# A minibinder against a protein-tyrosine-phosphatase

The binder covered a patch of a gammaproteobacterial protein-tyrosine-phosphatase where loops meet strands and helices. Aromatic and aliphatic side chains lie there among several arginines and some accessible backbone. The starting design was a helical minibinder of 63 residues. All structures and binding effects described here, however plausible, were computed rather than measured.

Target sequence: MPSGGHGGRVRNTVSRVFNHILVVCTGNICRSPMAEALLRARLGRRVRQVASAGTGALVGFPADPLAVEVAAEHGLDLSAHRARQVALPLLSSADLILTLDQSHSDWLNRHYPQLRGRVHKLLRWCGNADVQDPYQRPRAAFVQAFTDIEAGVEDWLQRL

Starting design: MSEKMKKAIKEFKEYLKENKLDGFDPKKDIDHIRKTFKLFLHVFRGKPENTEEYFEEFLKSVQ

Backbone model:
């Protein structure tokens, strides 16, 4: 450990350009909770907060049991997640808004055109593809959604 | 103002136009424009350490 040669105190801290990232899907129980948890785990202290919300949220509902199960297989705990509706205060506080598919981006751009420069698809760097909605579909759909989410997160990590 | 900063400000103005934001009054919603500017610099233009200084120069340029 260095002596007082560093001035006797460490004043360098990691400066965060991004404090808040918001992930948006429709119901906020399947795709966005998985993406939120993965982003939070991979970014750690590089960002202050990662959150998620829905354009037509099942407000107050926990994450879909299959989302919980698939996320848990990757070491991610969704048990505290409760769905919440997109609202202007939440959107305005976000430095980056990541959407799971084009319909979410279109909805946000229509209702909040001032946010267009901060809304981007999670899969922007993966051909700007959509993460398919796994709701009410077999477990394999949730596995595929998680795989796609993982690819998008990895690409965003290179840019954040 | 450096050439790097001048280029970044010019490119941000084009980014605003591309996103149909060139009609927004920066003074009316400065917090939104600041967030958009910071995101633009870090994701698209190389993550400069003094983002706030760049933003202040952008604001001067649109007075």
């Amino acid at each position: 450990m260095p002596s007082g040669g560093h001035g006797g105190r460490v004043r360098n801290t990691v400066s965060r350009v991004f404090n808040h990232i918001l992930v948006v899907c429709t119901g906020n129980i399947c795709r966005s909770p998985m993406a939120e948890a993965l982003l939070r785990a991979r970014l750690g202290r590089r960002v202050r907060q990662v959150a998620s919300a829905g354009t037509g949220a099942l407000v107050g509902f926990p994450a879909d049991p299959l989302a919980v199960e698939v996320a848990a297989e990757h070491g991610l705990d969704l048990s505290a997640h409760r769905a919440r509706q997109v609202a202007l205060p939440l959107l305005s506080s976000a430095d980056l808004i990541l959407t799971l598919d084009q319909s979410h981006s279109d909805w946000l751009n229509r209702h909040y055109p001032q946010l267009r420069g901060r809304v981007h698809k999670l899969l922007r760097w993966c051909g700007n593809a959509d993460v398919q909605d796994p709701y009410q579909r077999p477990r394999a759909a949730f596995v595929q959604a998680f795989t796609d989410i993982e690819a998008g997160v990895e690409d965003w990590l290179q840019r954040l | 103002m450096s050439e790097k900063m001048k280029k970044a400000i010019k490119e941000f103005k084009e980014y605003l136009k591309e996103n149909k934001l060139d009609g927004f009054d920066p003074k009316k919603d400065i917090d939104h424009i600041r967030k958009t500017f910071k995101l633009f610099l870090h994701v698209f233009r190389g993550k400069p350490e003094n983002t706030e200084e760049y933003f202040e120069e952008f604001l001067k340029s649109v007075q």

The binder's second helix made most of the contacts, with help from the first helix and the loops. Each mutant was built on, and compared with, the working design, meaning the best design up to that point.

## 1. H42F+V43F

H42F+V43F: a far worse binder, by prediction. Both positions lay in helix 2, where H42 had rested against target V17 and F18, and V43 against target W125 and W156. The mutant could not be placed reliably on the target. Phenylalanine might seem suited to such aromatic neighbours, but a ring in place of a compact valine may have crowded the interface. The effects of the two substitutions could not be separated, and the starting design was kept.

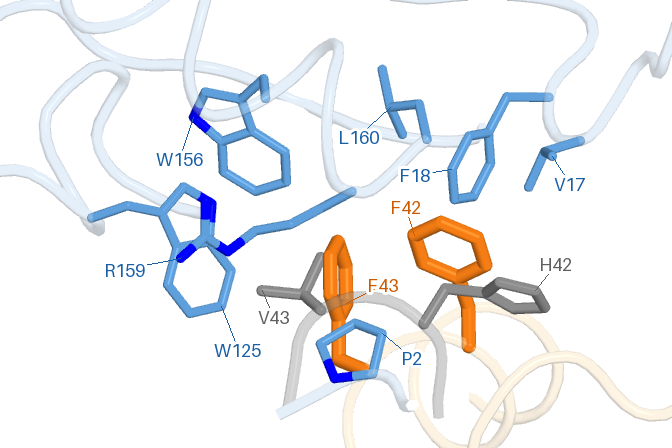
H42F+V43F, with old side chains in gray, new ones in orange, and target residues including V17, F18, W125 and W156 in blue. Only one of the repeated predictions is pictured each time, with dashes for its possible hydrogen bonds; the text follows the consensus of the predictions, so the two can differ.

## 2. K35Q+L39F

The K35Q+L39F variant's predicted affinity for the target decreased sharply. In helix 2, K35 had lain against target D95 and R118, while L39 nestled among target F18, L96 and R118. No dependable binding mode emerged for the mutant. Glutamine removed a positive charge near an aspartate, and phenylalanine may have been too large for the leucine's site. Either could have been responsible, and neither was carried forward.

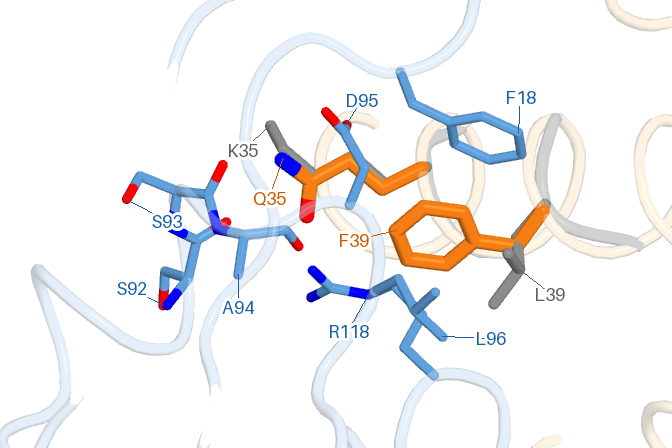
K35Q+L39F laid onto the earlier design's pose, beside target F18, D95, L96 and R118.

## 3. K20G+H32S

Given K20G+H32S, the binder was predicted to bind the target far better. K20, in the loop after helix 1, had only grazed target R116, and glycine made no lasting contact. H32 in helix 2 had touched target L115 and hydrogen-bonded to target R118 and the Q114 backbone. Serine kept just the bond to R118, while binder H42 gained one to the backbone of target L160.

Fewer contacts at the substituted positions did not readily explain so large a gain. A smaller side chain at 32, or glycine's backbone freedom at 20, may have let the helix settle better. This mutant became the working design.

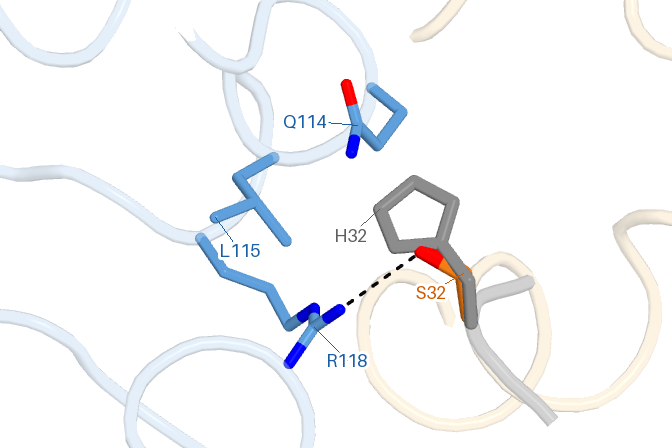
H32S with target Q114, L115 and R118.

## 4. N19Y+K38F

In mutant N19Y+K38F, computed target binding was preserved at about the same level. N19 in helix 1 had touched only target R116, whereas tyrosine also reached target G117 and H120. Position 38 in helix 2 merely brushed target V17, whether it held lysine or phenylalanine. The broader contact at 19 brought no net benefit in this pairing, and the working design was unchanged.

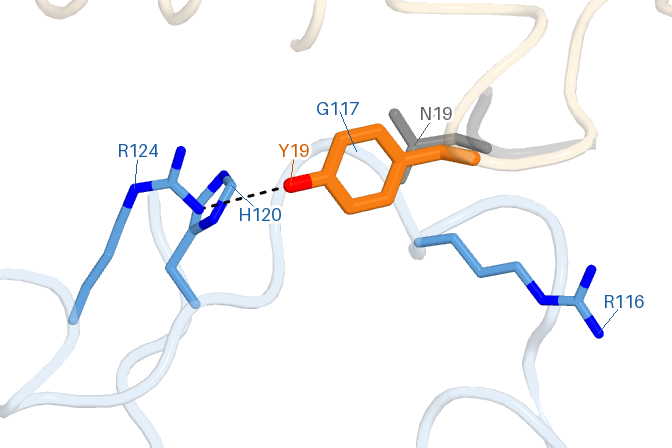
N19Y with target R116, G117, H120 and R124.

## 5. H42K+E52L

H42K+E52L: essentially no change in predicted binding. Binder H42 had contacted target V17, F18 and L160 and hydrogen-bonded to the L160 backbone. Lysine stayed against F18 and L160, probably through its hydrocarbon stem, but lost the rest. Position 52 in helix 3 had no persistent contact before or after. The histidine's hydrogen bond thus appeared dispensable. Neither substitution was adopted from this mutant.

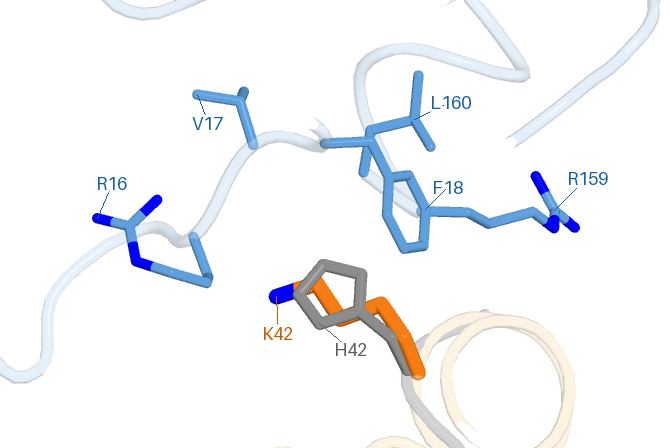
H42K with target R16, V17, F18, R159 and L160.

## 6. N19W+L39N

The N19W+L39N variant's modelled affinity decreased greatly. Binder N19 had leaned on target R116, and L39 on target F18, L96 and R118, but the mutant yielded no trustworthy complex. Asparagine put a polar amide where leucine had met hydrophobic side chains, a likely penalty because burying an amide strips it of water. The bulky tryptophan may also have contributed. Both were dropped.

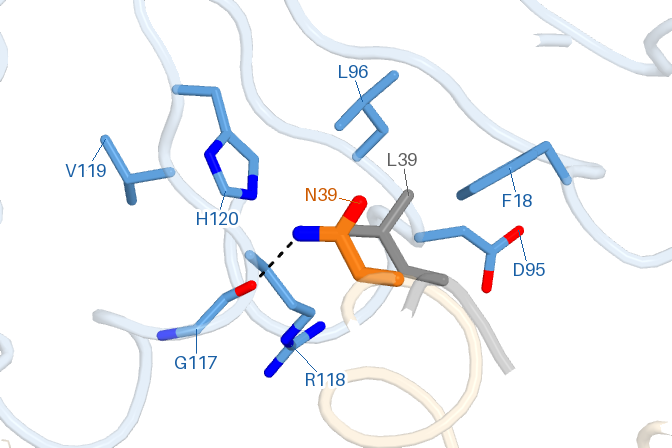
L39N with target residues including F18, L96 and R118.

## 7. K38V+F44A

With K38V+F44A, the binder was expected to bind the target much worse. K38 had scarcely reached target V17, but F44, at the end of helix 2, had lain against target H120, R124 and W125. The mutant's position on the target was uncertain. Loss of the ring was the likelier cause, since alanine cannot cover those broad side chains, although valine's low helix propensity could have mattered too. The working design stood.

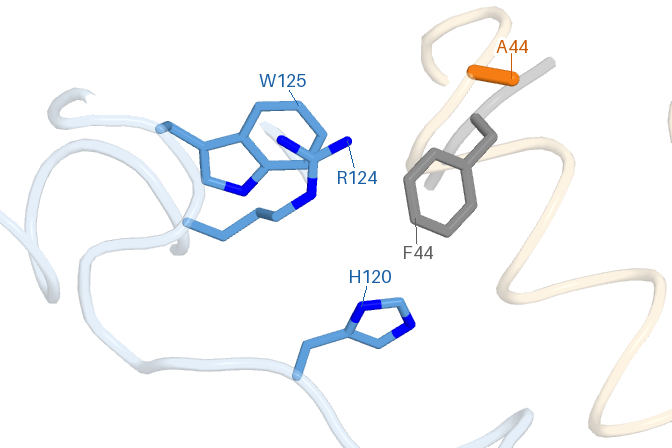
F44A with target H120, R124 and W125.

## 8. L21F+K38E

In mutant L21F+K38E, predicted target binding was greatly diminished. Binder loop residue L21 had touched target Q114, and phenylalanine added target R116. Glutamate at 38, like lysine, hardly met target V17. Elsewhere, binder Y15 gained packing against target H120, the binder's G20 backbone bonded to target R116, and binder S32 bonded to the target's Q114 backbone. However, binder N19 lost target R116, and binder K35 lost target S93 and A94.

These mixed changes did not clearly account for the drop, but they showed that new contacts need not improve a prediction. The pair was rejected.

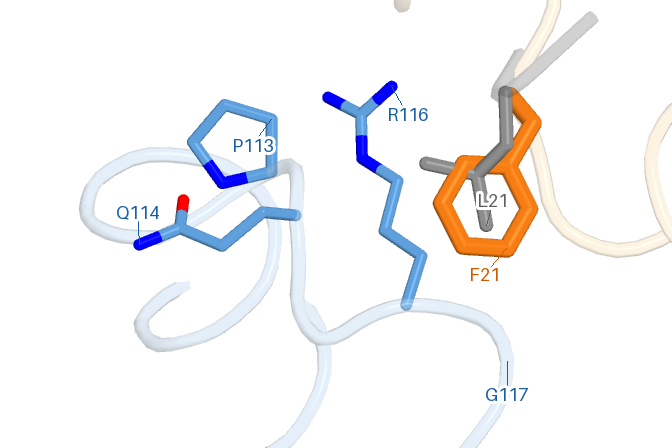
L21F with target P113, Q114, R116 and G117.

## 9. L39D+H42N

L39D+H42N: a much worse binder, as modelled. L39 had sat among target F18, L96 and R118, and H42 against target V17, F18 and L160. The mutant took up a different pose, in which neither new residue held a steady contact. The cost of burying a carboxylate beside hydrophobic residues probably disfavored the original arrangement, even with an arginine nearby, though H42N could have shared the blame. Neither was retained.

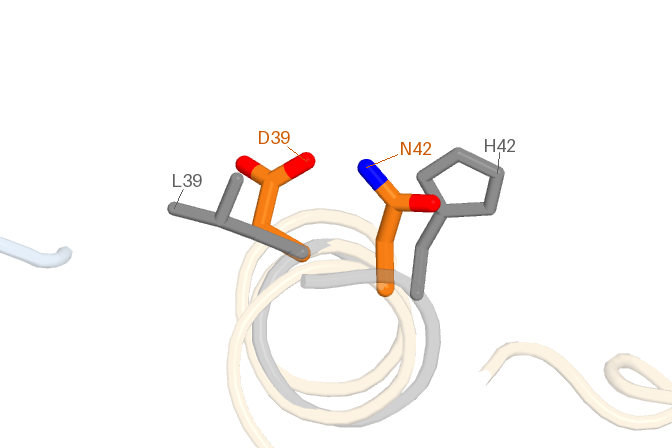
L39D+H42N with the old binder laid onto the new pose, where no target residue was near enough to draw.

## 10. N19Y+P48S

The N19Y+P48S variant's predicted affinity for the target increased. Tyrosine again extended the contact at 19 from target R116 to G117 and H120. Position 48, in the loop after helix 2, made no stable contact as proline or serine. Binder K35 lost touch with target A94, and binder H42 lost its bond to the target's L160 backbone.

The same tyrosine contacts had brought no gain alongside K38F, so they could not take sole credit. Serine may have relaxed the loop, or K38F may have masked a benefit earlier. Both N19Y and P48S joined the working design.

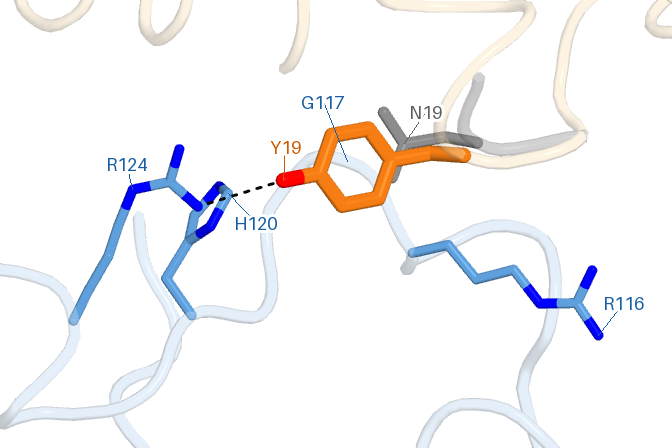
N19Y beside target R116, G117, H120 and R124.

## 11. G20L+L39Y

Given G20L+L39Y, the binder was predicted to bind far worse. G20 had made only glancing contact with target R116, while L39 still occupied the site formed by target F18, L96 and R118. No convincing complex was obtained. Like phenylalanine before it, tyrosine was plausibly too bulky at 39, and leucine at 20 may also have restricted the loop. The working design was left as it was.

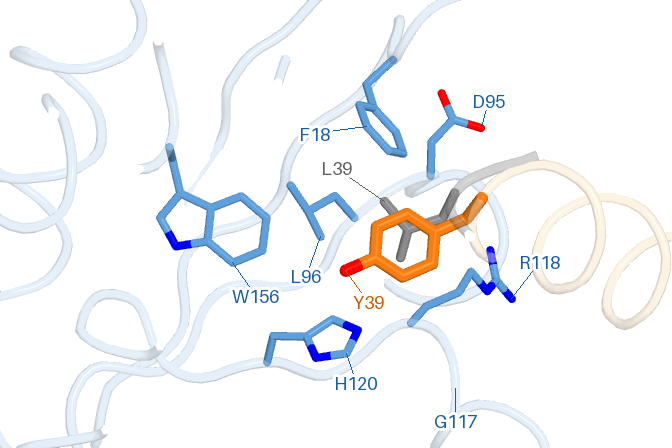
L39Y with target residues including F18, L96, R118 and W156.

## 12. S32M+L39I

In mutant S32M+L39I, modelled target binding was diminished. In the working design, S32 hydrogen-bonded to target R118 and the Q114 backbone, whereas methionine simply rested against Q114. Isoleucine at 39 kept leucine's partners, target F18, L96 and R118. Binder K35 also came close to the like charge of target R118. The lost hydrogen bonds and this repulsion could explain the decline, though isoleucine's different branching may have fitted less well. Both substitutions were set aside.

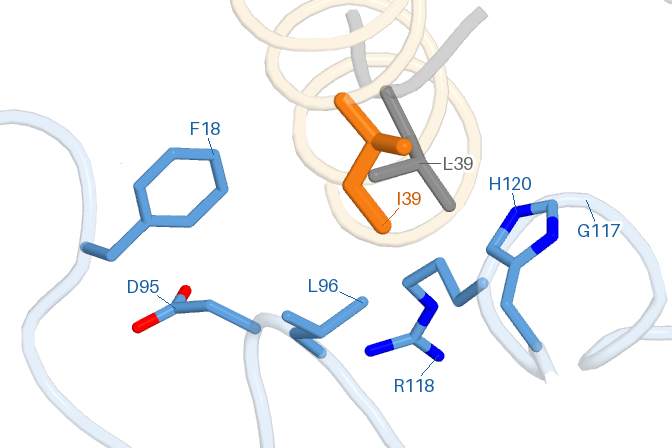
L39I with target residues including F18, L96 and R118.

## 13. L39T+V43S

L39T+V43S: a far worse binder in the prediction. Besides the contacts of L39 with target F18, L96 and R118, V43 had by this stage met target F18, W125, W156 and R159. The mutant had no well-defined placement. Small hydroxyl-bearing side chains at these positions, one helical turn apart, probably left the target's hydrophobic patch poorly covered. The pair was discarded.

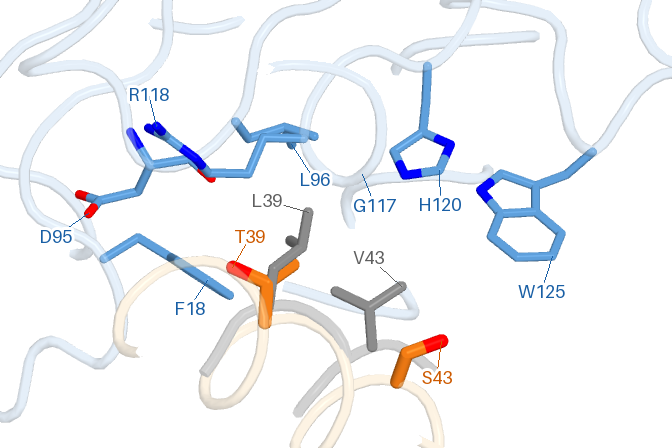
L39T+V43S laid onto the earlier design's pose, beside target F18, L96, R118 and W125.

## 14. Y15W+L39E

The Y15W+L39E variant's computed affinity decreased steeply. Y15 in helix 1 had lain against target G117 and hydrogen-bonded to its backbone and to target H120. L39 had filled its usual site by target F18, L96 and R118. The mutant's binding mode could not be established. Tryptophan lacks tyrosine's hydroxyl, and glutamate brought charge to a largely nonpolar site, so both were plausible causes. Neither was kept.

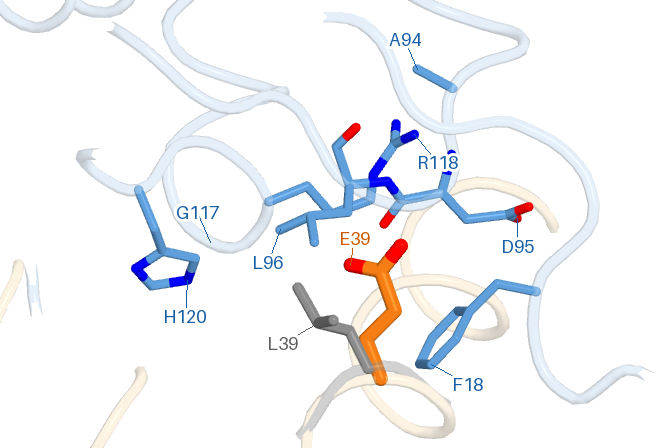
L39E laid onto the earlier design's pose, beside target F18, D95, L96 and R118.

## 15. K38F+H42Q

With K38F+H42Q, the binder was expected to bind about as well as before. K38 now touched target V17 and hydrogen-bonded to its backbone, and phenylalanine kept only the packing. Glutamine at 42 retained histidine's contact with target F18 and its bond to the target's R159 backbone, but lost target V17 and L160. Binder K35 gained a salt bridge with target D95, which may have offset these losses. The working design did not change.

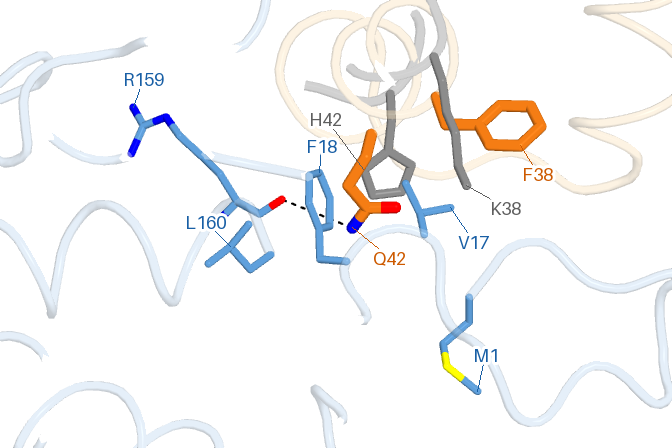
K38F+H42Q with target M1, V17, F18, R159 and L160.

## 16. H42K+T51M

In mutant H42K+T51M, predicted target binding was enhanced. Lysine at 42 kept histidine's contacts with target V17, F18 and L160, though not the bond to the target's R159 backbone. T51 in helix 3 had made no steady contact, but the longer methionine reached target V17. Binder K38 lost its hydrogen bond to that valine's backbone. Because H42K had been neutral alongside E52L, the new hydrophobic contact at 51 was a plausible source of the gain, but T51M was never tried alone. Both substitutions were carried forward.

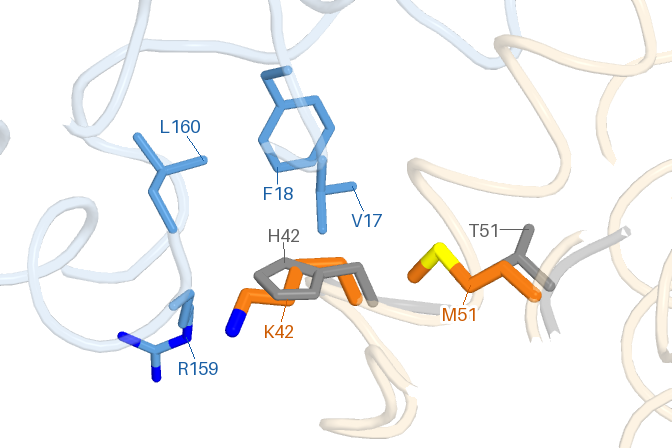
H42K+T51M with target V17, F18, R159 and L160.

## The final design

The best design carried N19Y+K20G+H32S+H42K+P48S+T51M and was predicted to bind far better than the starting design, with a confidently modelled interface.

Final design: MSEKMKKAIKEFKEYLKEYGLDGFDPKKDIDSIRKTFKLFLKVFRGKSENMEEYFEEFLKSVQ

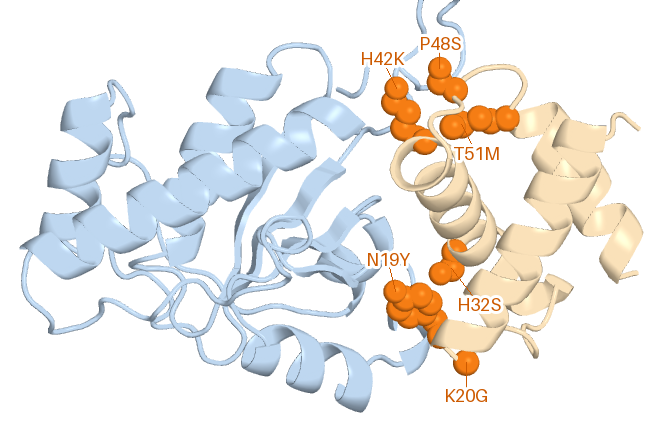
The whole final complex, with the target in pale blue, the binder in pale orange, and side chains that differ from the start as orange spheres.

## What this target wants from a binder

The predictions favored a hydrophobic core on helix 2: L39 against target F18, L96 and R118, a compact V43 against target W125, W156 and R159, and an aromatic F44 against target H120, R124 and W125. Every mutant that altered these positions fared worse, although each carried two substitutions. At 39, the mutant with isoleucine lost least.

Beside the core, the favored designs engaged the target's stretch from Q114 to H120, with a hydrogen-bonding tyrosine at binder position 15, a second tyrosine packing at 19, and a small polar serine at 32 that arrived together with glycine at 20. The edge near target V17 was more permissive. Binder position 42 accepted histidine, lysine or glutamine, 38 accepted lysine or phenylalanine, and methionine at 51 added a nonpolar contact.

The predictions argued against aromatic, polar or acidic residues at 39, bulky or polar ones at 43, and removal of the ring at 44. They also disfavored the pair L21F+K38E, despite the new contacts it made.